# Side-chain swaps in a minibinder against an acidic helical surface

A surface crowded with carboxylates is awkward to bind, because each charged group that a partner covers must be compensated for the water it loses. The target here, a methyl-accepting chemotaxis protein from Ruthenibacterium lactatiformans (possibly one domain of it), posed this problem with helices rich in aspartate and glutamate, interspersed with arginines and bordered by a loop.

Target sequence: MNKVRRTQIQRVSDSISNIIAEIETIRDEEDEARESMPENLVGSERHETSEVASDTLQDTIDLLEESVERLSEIS

Starting sequence of the 90-residue minibinder: NNNGAEEARERRLRKRAAYHGKILRKIVRKMIRYARAGEEIPKKLKEYAKRTFDKFEAAYLAIKDSDNPEVKELKIIYEELEPLVDELLQ

Computed backbone of the complex, before any changes:
């Protein structure tokens, strides 16, 4: 491991952090769309699909944040 | 160094708890509307509430002893929502 590779890893980590922010925006838009659904759609397939989508986006954020932490151990 | 890694872990867990806490509050508001209308809370909504609460609780409890003011705010939210979720999921 050398300074050049550590610098490259930091730039990759920064790029991942930007992607996390984009996914957070998508997650928030999905949450807002679900909240705008009529209340009688609670429990429907459409509402459940939206819940699963938001959960999946948050799981993805969690994995990417762990990846950034792992990269910081060697950069 | 341990301080930097611990701070990063805590920041991550604060963000996670804040997100799930926000979502949980919205779910609880929906459940309360059903209860106030004398309507049965949909089973899938209860399952969503339980799933969200477990994620919120796991993240919050991992950092609950922090001196950070944002964690103190999460404590207030947790103390508000935990008994409500317990009551509404019965």
């Amino acid at each position: 491991m050398n300074k050049v590779r550590r610098t490259q890893i930091q730039r990759v980590s920064d790029s991942i952090s930007n992607i996390i922010a984009e996914i957070e925006t998508i997650r928030d838009e999905e949450d807002e769309a679900r909240e705008s659904m009529p209340e009688n759609l609670v429990g429907s397939e459409r509402h459940e699909t939206s819940e699963v989508a938001s959960d999946t986006l948050q799981d993805t954020i969690d994995l990417l944040e762990e990846s950034v932490e792992r990269l910081s151990e060697i950069s | 160094n341990n301080n930097g890694a611990e701070e990063a872990r805590e920041r991550r867990l604060r963000k996670r708890a804040a997100y799930h806490g926000k979502i949980l509050r919205k779910i609880v508001r929906k459940m309360i509307r059903y209860a106030r209308a004398g309507e049965e809370i949909p089973k899938k909504l209860k399952e969503y509430a339980k799933r969200t609460f477990d994620k919120f609780e796991a993240a919050y409890l991992a950092i609950k002893d922090s001196d950070n003011p944002e964690v103190k705010e999460l404590k207030i939210i947790y103390e508000e929502l935990e008994p409500l979720v317990d009551e509404l999921l019965q």

All structures and binding outcomes were computational predictions, and none was checked by experiment. A script chose the swaps, and each mutant was made from and compared with the best design so far, called the parent sequence.

## Contacts along both binder helices

The first mutant changed lysine 44 to isoleucine and tyrosine 48 to arginine, both in binder helix 2. Lys44 had rested against target Gly43 and paired with Glu48, while Tyr48 had hydrogen-bonded to target Arg34 and lain against Glu51. For the modelled complex, this was an affinity-reducing change. No reliable placement emerged for the mutant, so the loss could not be traced to either side chain.

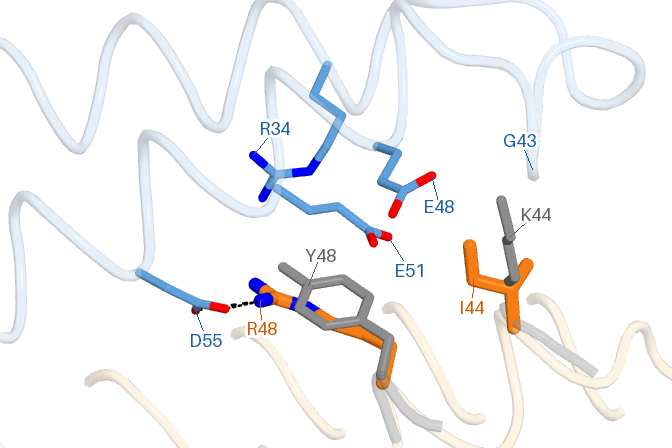
Tyrosine 48 to arginine and lysine 44 to isoleucine, with old side chains gray, new ones orange, and target residues, including Arg34, Gly43, Glu48 and Glu51, blue. Only one of the repeated predictions is pictured each time, with dashes for its possible hydrogen bonds; only those that persist from model to model count as bonds in the text.

Isoleucine 23 to tyrosine, in helix 1, was combined with arginine 51 to lysine, in helix 2. Ile23 had touched target Asp31, and Arg51 had formed a salt bridge with target Glu51. The pair read as a loss for predicted binding. Both new residues kept those interactions, so the contacts did not explain the decline.

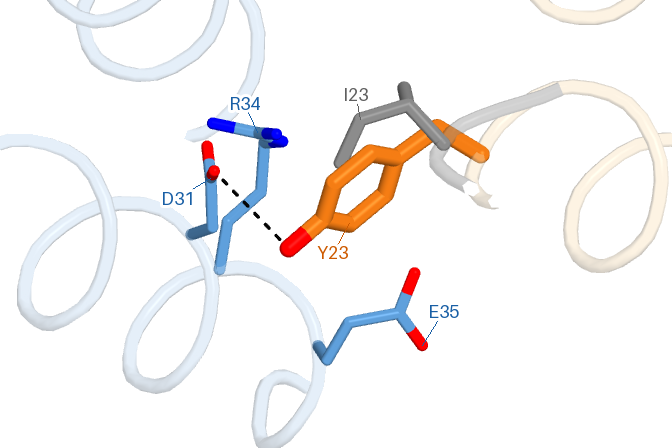
Isoleucine 23 to tyrosine, beside target Asp31, Arg34 and Glu35.

Alanine 5 to tyrosine came with tyrosine 48 to lysine. Ala5, in helix 1, had only grazed target Glu69, whereas Tyr48 had engaged target Arg34 and Glu51. For this binder, the swaps were predicted to hinder binding severely. The mutant's placement was uncertain. Losing the ring at position 48 was a plausible cause, though not separable from the other swap.

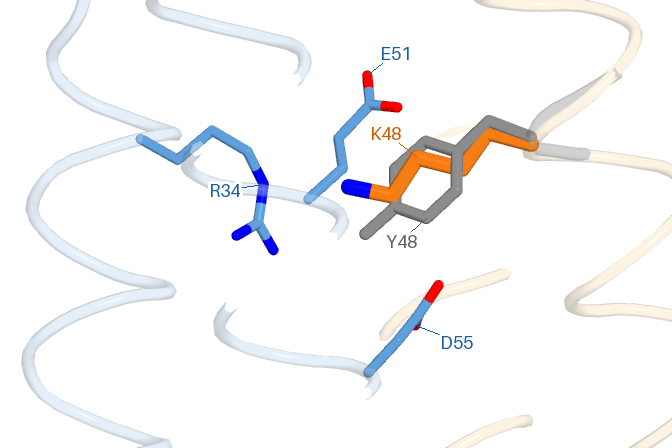
Tyrosine 48 to lysine, overlaid on the parent's pose near target Arg34, Glu51 and Asp55.

Within helix 1, arginine 16 to isoleucine accompanied lysine 26 to tyrosine. Arg16 had lain against target Asp62 in a salt bridge, and Lys26 had brushed target Glu35. In the model, this mutant seemed to bind far less strongly than the parent sequence. It had no dependable binding mode, perhaps because the swaps removed positive charge facing an acidic surface.

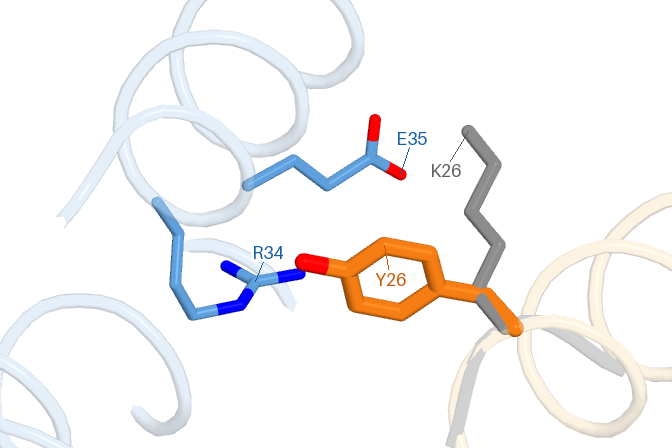
Lysine 26 to tyrosine, overlaid on the parent's pose near target Arg34 and Glu35.

Another mutant changed arginine 16 to glutamate and proline 42 to isoleucine. Arg16 had paired with target Asp62, while Pro42, in a binder loop, had scarcely reached target Val42. The computed effect was a large reduction in affinity. The complex was poorly defined, but a carboxylate at position 16 would probably have been repelled by target Asp62.

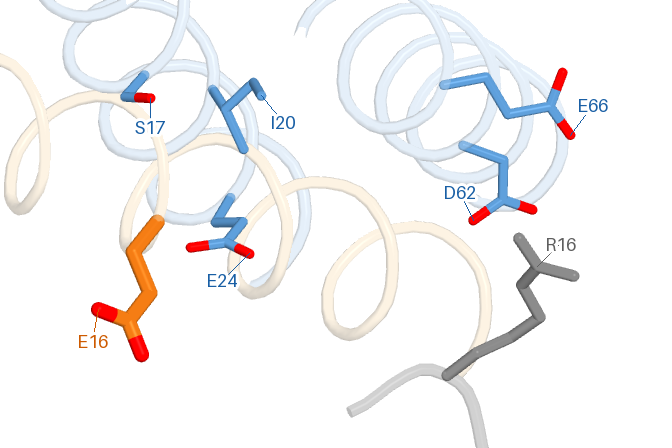
Arginine 16 to glutamate, overlaid on the parent's pose near target Glu24, Asp62 and Glu66.

## The middle of the interface

Tyrosine 19 to histidine and arginine 33 to lysine both fell in helix 1. Tyr19 had contacted target Arg27, Asp31 and Gln58, hydrogen-bonding to Asp31, and Arg33 had paired with target Glu39. Together they amounted to a large gain for predicted binding, and this mutant became the parent sequence.

His19 kept the contact with target Arg27 and the bond to Asp31, while Lys33 had no lasting partner. Elsewhere, binder Arg16 gained packing with target Gln58 and a salt bridge to Asp59, and binder Lys30 hydrogen-bonded to the backbone of target Glu35. Binder Lys44 lost its bridge to target Glu48, and binder Leu45 left target Val42. Helix 1 may have settled more favorably, but neither swap could be credited alone.

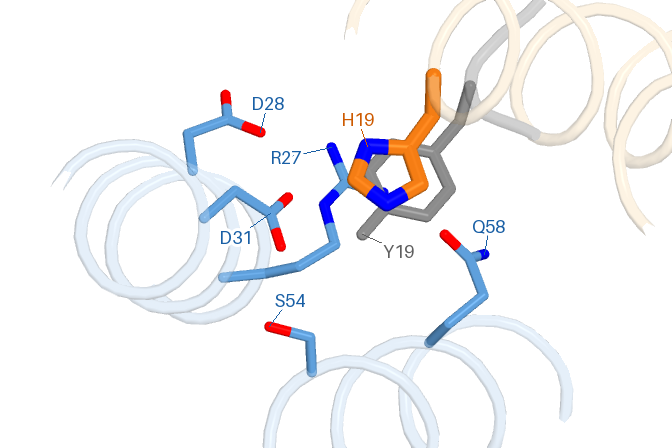
Tyrosine 19 to histidine, among target Arg27, Asp31 and Gln58.

Next came tyrosine 34 to leucine with tyrosine 48 to methionine. Tyr34, in helix 1, had hydrogen-bonded to target Glu39. Tyr48 had by now bonded to target Arg34 and Glu35 and nestled against Glu35, Val42, His47 and Glu51. These swaps greatly hindered modelled binding. No trustworthy arrangement was found, possibly because neither replacement offered an aromatic ring or a hydroxyl.

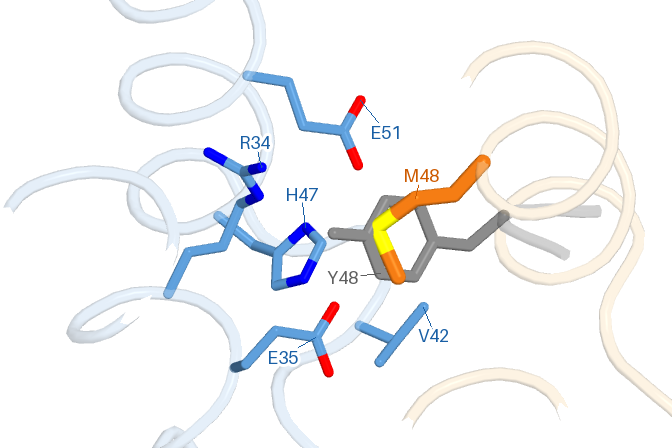
Tyrosine 48 to methionine, among target Arg34, Glu35, Val42, His47 and Glu51.

Isoleucine 23 to serine altered only the residue lying against target Asp31. The mutant appeared, by prediction, to bind far less strongly than the parent sequence. Ser23 made no persistent contact, suggesting that a small polar group could not supply the packing needed here, even beside an acid.

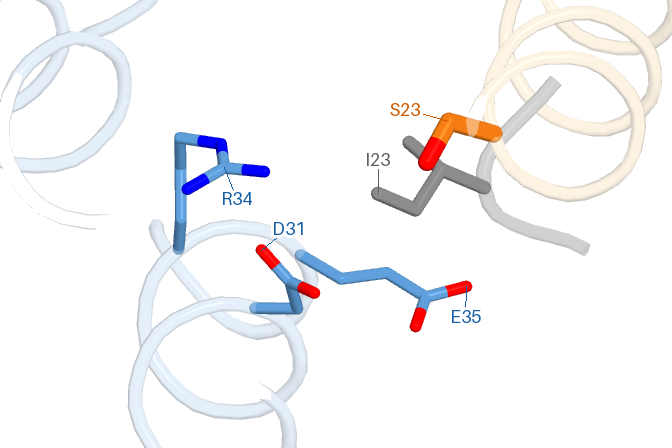
Isoleucine 23 to serine, beside target Asp31, Arg34 and Glu35.

Histidine 19 to arginine was also made alone. His19 had leaned on target Arg27 and hydrogen-bonded to Asp31. For the modelled complex, this was an affinity-enhancing change, and it was carried into the parent sequence. Arg19 still touched target Arg27, formed salt bridges with Asp31 and Asp55, and hydrogen-bonded to Ser54, while binder Leu45 regained target Val42. The long, charged side chain spanned acids on different target helices, which probably outweighed repulsion from nearby target Arg27 and Arg34.

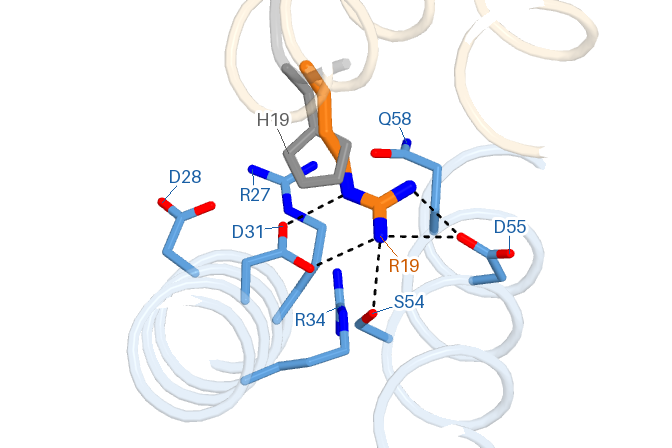
Histidine 19 to arginine, among target Arg27, Asp31, Arg34, Ser54 and Asp55.

## The charged face of helix 1

Lysine 15 to glutamine was paired with arginine 19 to valine. Lys15 had formed a salt bridge with target Glu65, and Arg19 had linked target Asp31, Ser54 and Asp55. The result was a heavy loss for predicted binding. The mutant could not be placed with confidence. Both swaps removed a charge, and valine presumably also lacked the reach of arginine.

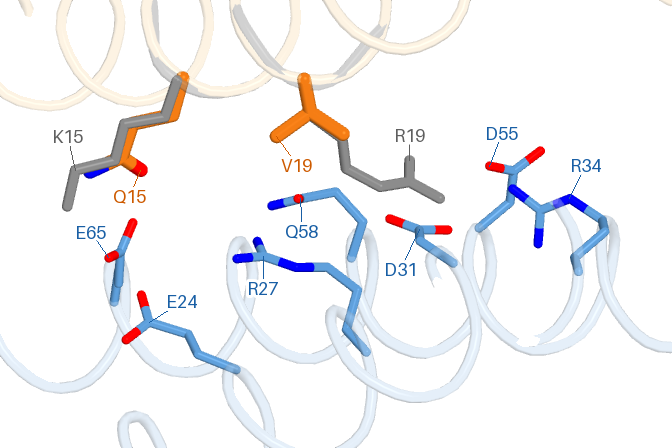
Arginine 19 to valine and lysine 15 to glutamine, overlaid on the parent's pose near target Asp31, Asp55 and Glu65.

Arginine 11 to lysine came with lysine 30 to alanine. Arg11 had had no stable partner, whereas Lys30 had held both the backbone and the carboxylate of target Glu35 and touched Glu39. For this binder, the combination hindered computed binding. Lys11 remained unengaged, Ala30 kept only the contact with target Glu39, and binder Tyr34 lost its hydrogen bond to that residue. These lost polar interactions were the likelier cause.

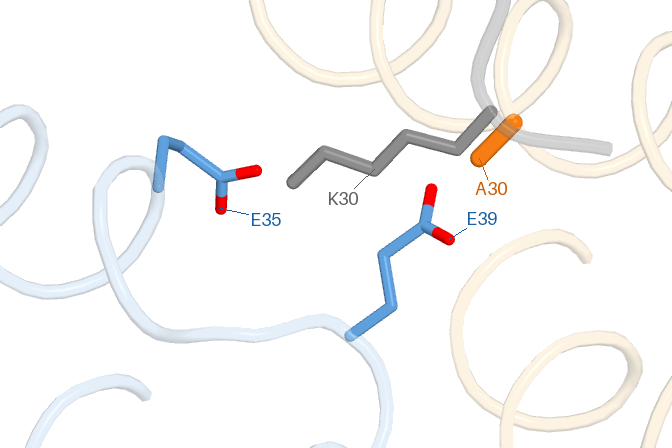
Lysine 30 to alanine, beside target Glu35 and Glu39.

Arginine 19 to glutamine changed just the side chain bridging target Asp31 and Asp55. This mutant was predicted to bind much less strongly than the parent sequence. Gln19 still touched target Arg27 and hydrogen-bonded to Asp31, but the salt bridges and the bond to Ser54 disappeared, and binder Lys30 released the backbone of target Glu35. A neutral amide apparently could not stand in for the guanidinium.

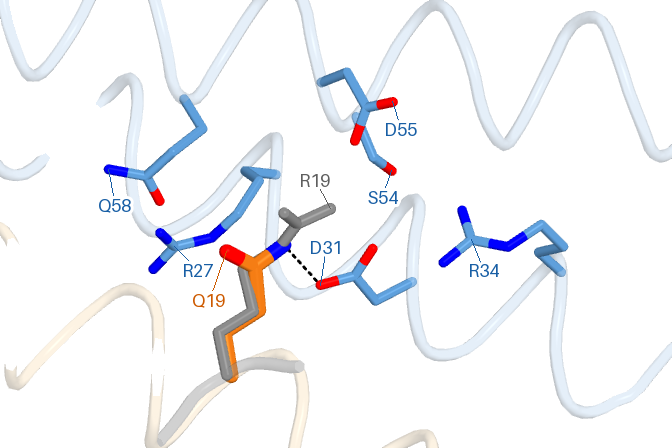
Arginine 19 to glutamine, among target Arg27, Asp31, Ser54 and Asp55.

## The surface around target Arg34 and Glu35

Alanine 8 to glutamate was combined with tyrosine 48 to aspartate. Ala8, in helix 1, had skimmed target Glu69, and Tyr48 had sat among target Arg34, Glu35, Val42, His47 and Glu51. In the model, the change was strongly affinity-reducing. No clear binding mode remained. Each swap put an acid near target glutamates, so either could have contributed.

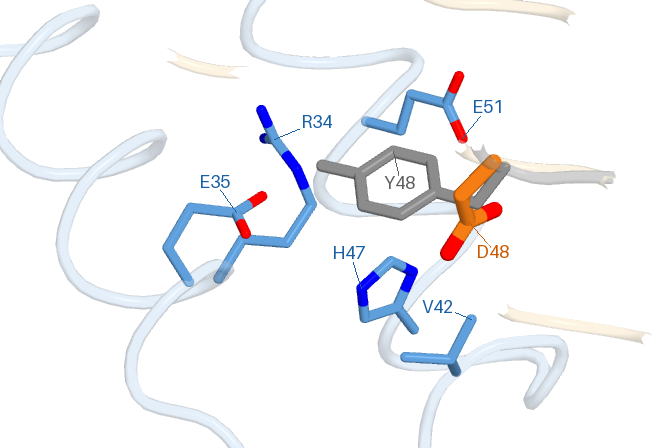
Tyrosine 48 to aspartate, overlaid on the parent's pose near target Arg34, Glu35 and Glu51.

Tyrosine 48 to asparagine, made alone, replaced the residue hydrogen-bonded to target Arg34 and Glu35. It registered as a large loss for predicted binding. The new contacts were unresolved, but asparagine, although able to hydrogen-bond, was probably too short to reproduce the ring's packing against target Val42 and His47.

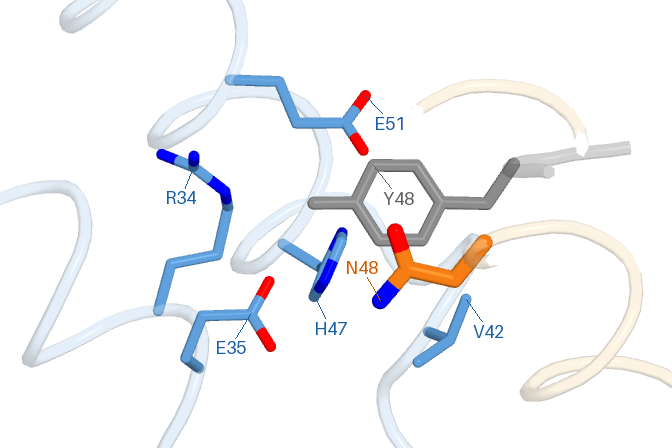
Tyrosine 48 to asparagine, among target Arg34, Glu35, Val42 and His47.

Tyrosine 48 to glutamate exchanged the same ring, which had lain against target Glu35 and Glu51. The swap was computed to hinder binding greatly. Again no firm placement emerged. Any attraction to target Arg34 was likely outweighed by the neighboring acids and the missing aromatic surface.

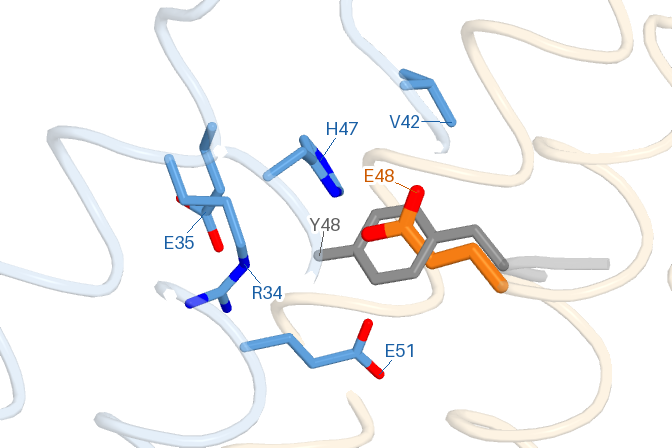
Tyrosine 48 to glutamate, among target Arg34, Glu35 and Glu51.

Arginine 16 to lysine accompanied tyrosine 48 to leucine. Arg16 had bridged target Asp59 and Asp62, and Tyr48 had both bonded to and packed against target Glu35. The modelled mutant seemed to bind far more weakly than the parent sequence. Its position was uncertain. Because other swaps at position 48 had been costly alone, losing tyrosine may have sufficed, leaving the effect of Lys16 unknown.

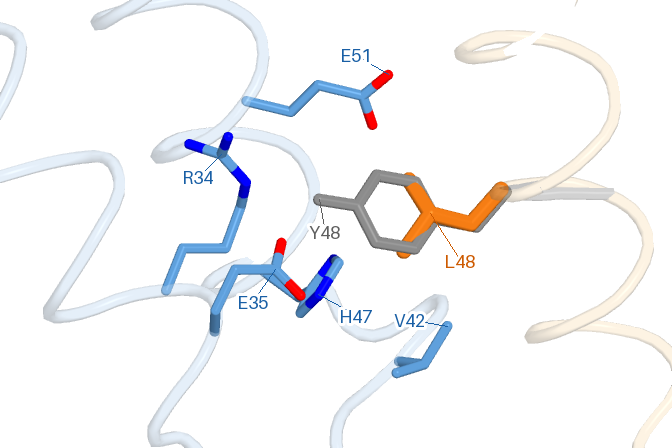
Tyrosine 48 to leucine, overlaid on the parent's pose near target Glu35, Val42 and His47.

Isoleucine 23 to valine shortened the side chain resting on target Asp31 and Glu35. For the predicted complex, this was an essentially affinity-neutral change, and the parent sequence was retained. Val23 kept both contacts, suggesting that a branched aliphatic group could serve without the extra carbon.

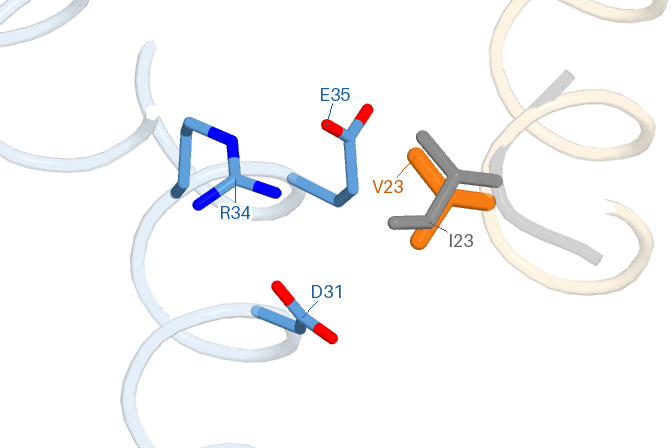
Isoleucine 23 to valine, beside target Asp31, Arg34 and Glu35.

## The whole interface

The best design differed from the start by tyrosine 19 to arginine, reached through histidine, and arginine 33 to lysine. Its interface was confidently modelled, and its predicted binding was far better than that of the starting design.

Final sequence: NNNGAEEARERRLRKRAARHGKILRKIVRKMIKYARAGEEIPKKLKEYAKRTFDKFEAAYLAIKDSDNPEVKELKIIYEELEPLVDELLQ

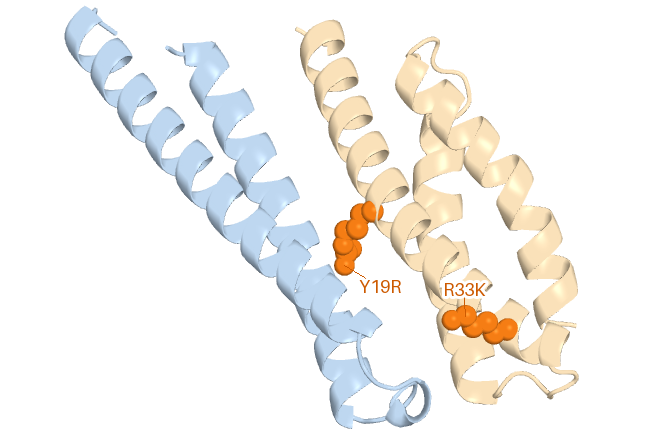
The final complex, with the target pale blue, the binder pale orange, and side chains that differ from the start as orange spheres.

The predictions favored a positive face along binder helix 1, with Arg12, Lys15, Arg16 and Lys30 meeting target Glu69, Glu65, the Asp59 and Asp62 pair, and Glu35, respectively. Mutants that removed charge at position 15, 16 or 30 fared worse, though each carried another swap. The clearest evidence was at position 19, where arginine reached both target Asp31 and Asp55 and outperformed histidine and glutamine. On helix 2, binder Arg51 and Lys55 added salt bridges to target Glu51.

The predictions also favored close packing amid these charges, with isoleucine or valine at binder position 23 and tyrosine at position 48, which combined aromatic surface with hydrogen bonds to target Arg34 and Glu35. They argued against a small polar residue at 23, against giving up the charge at 19, against acids facing the target's carboxylates, and against every replacement tried for Tyr48.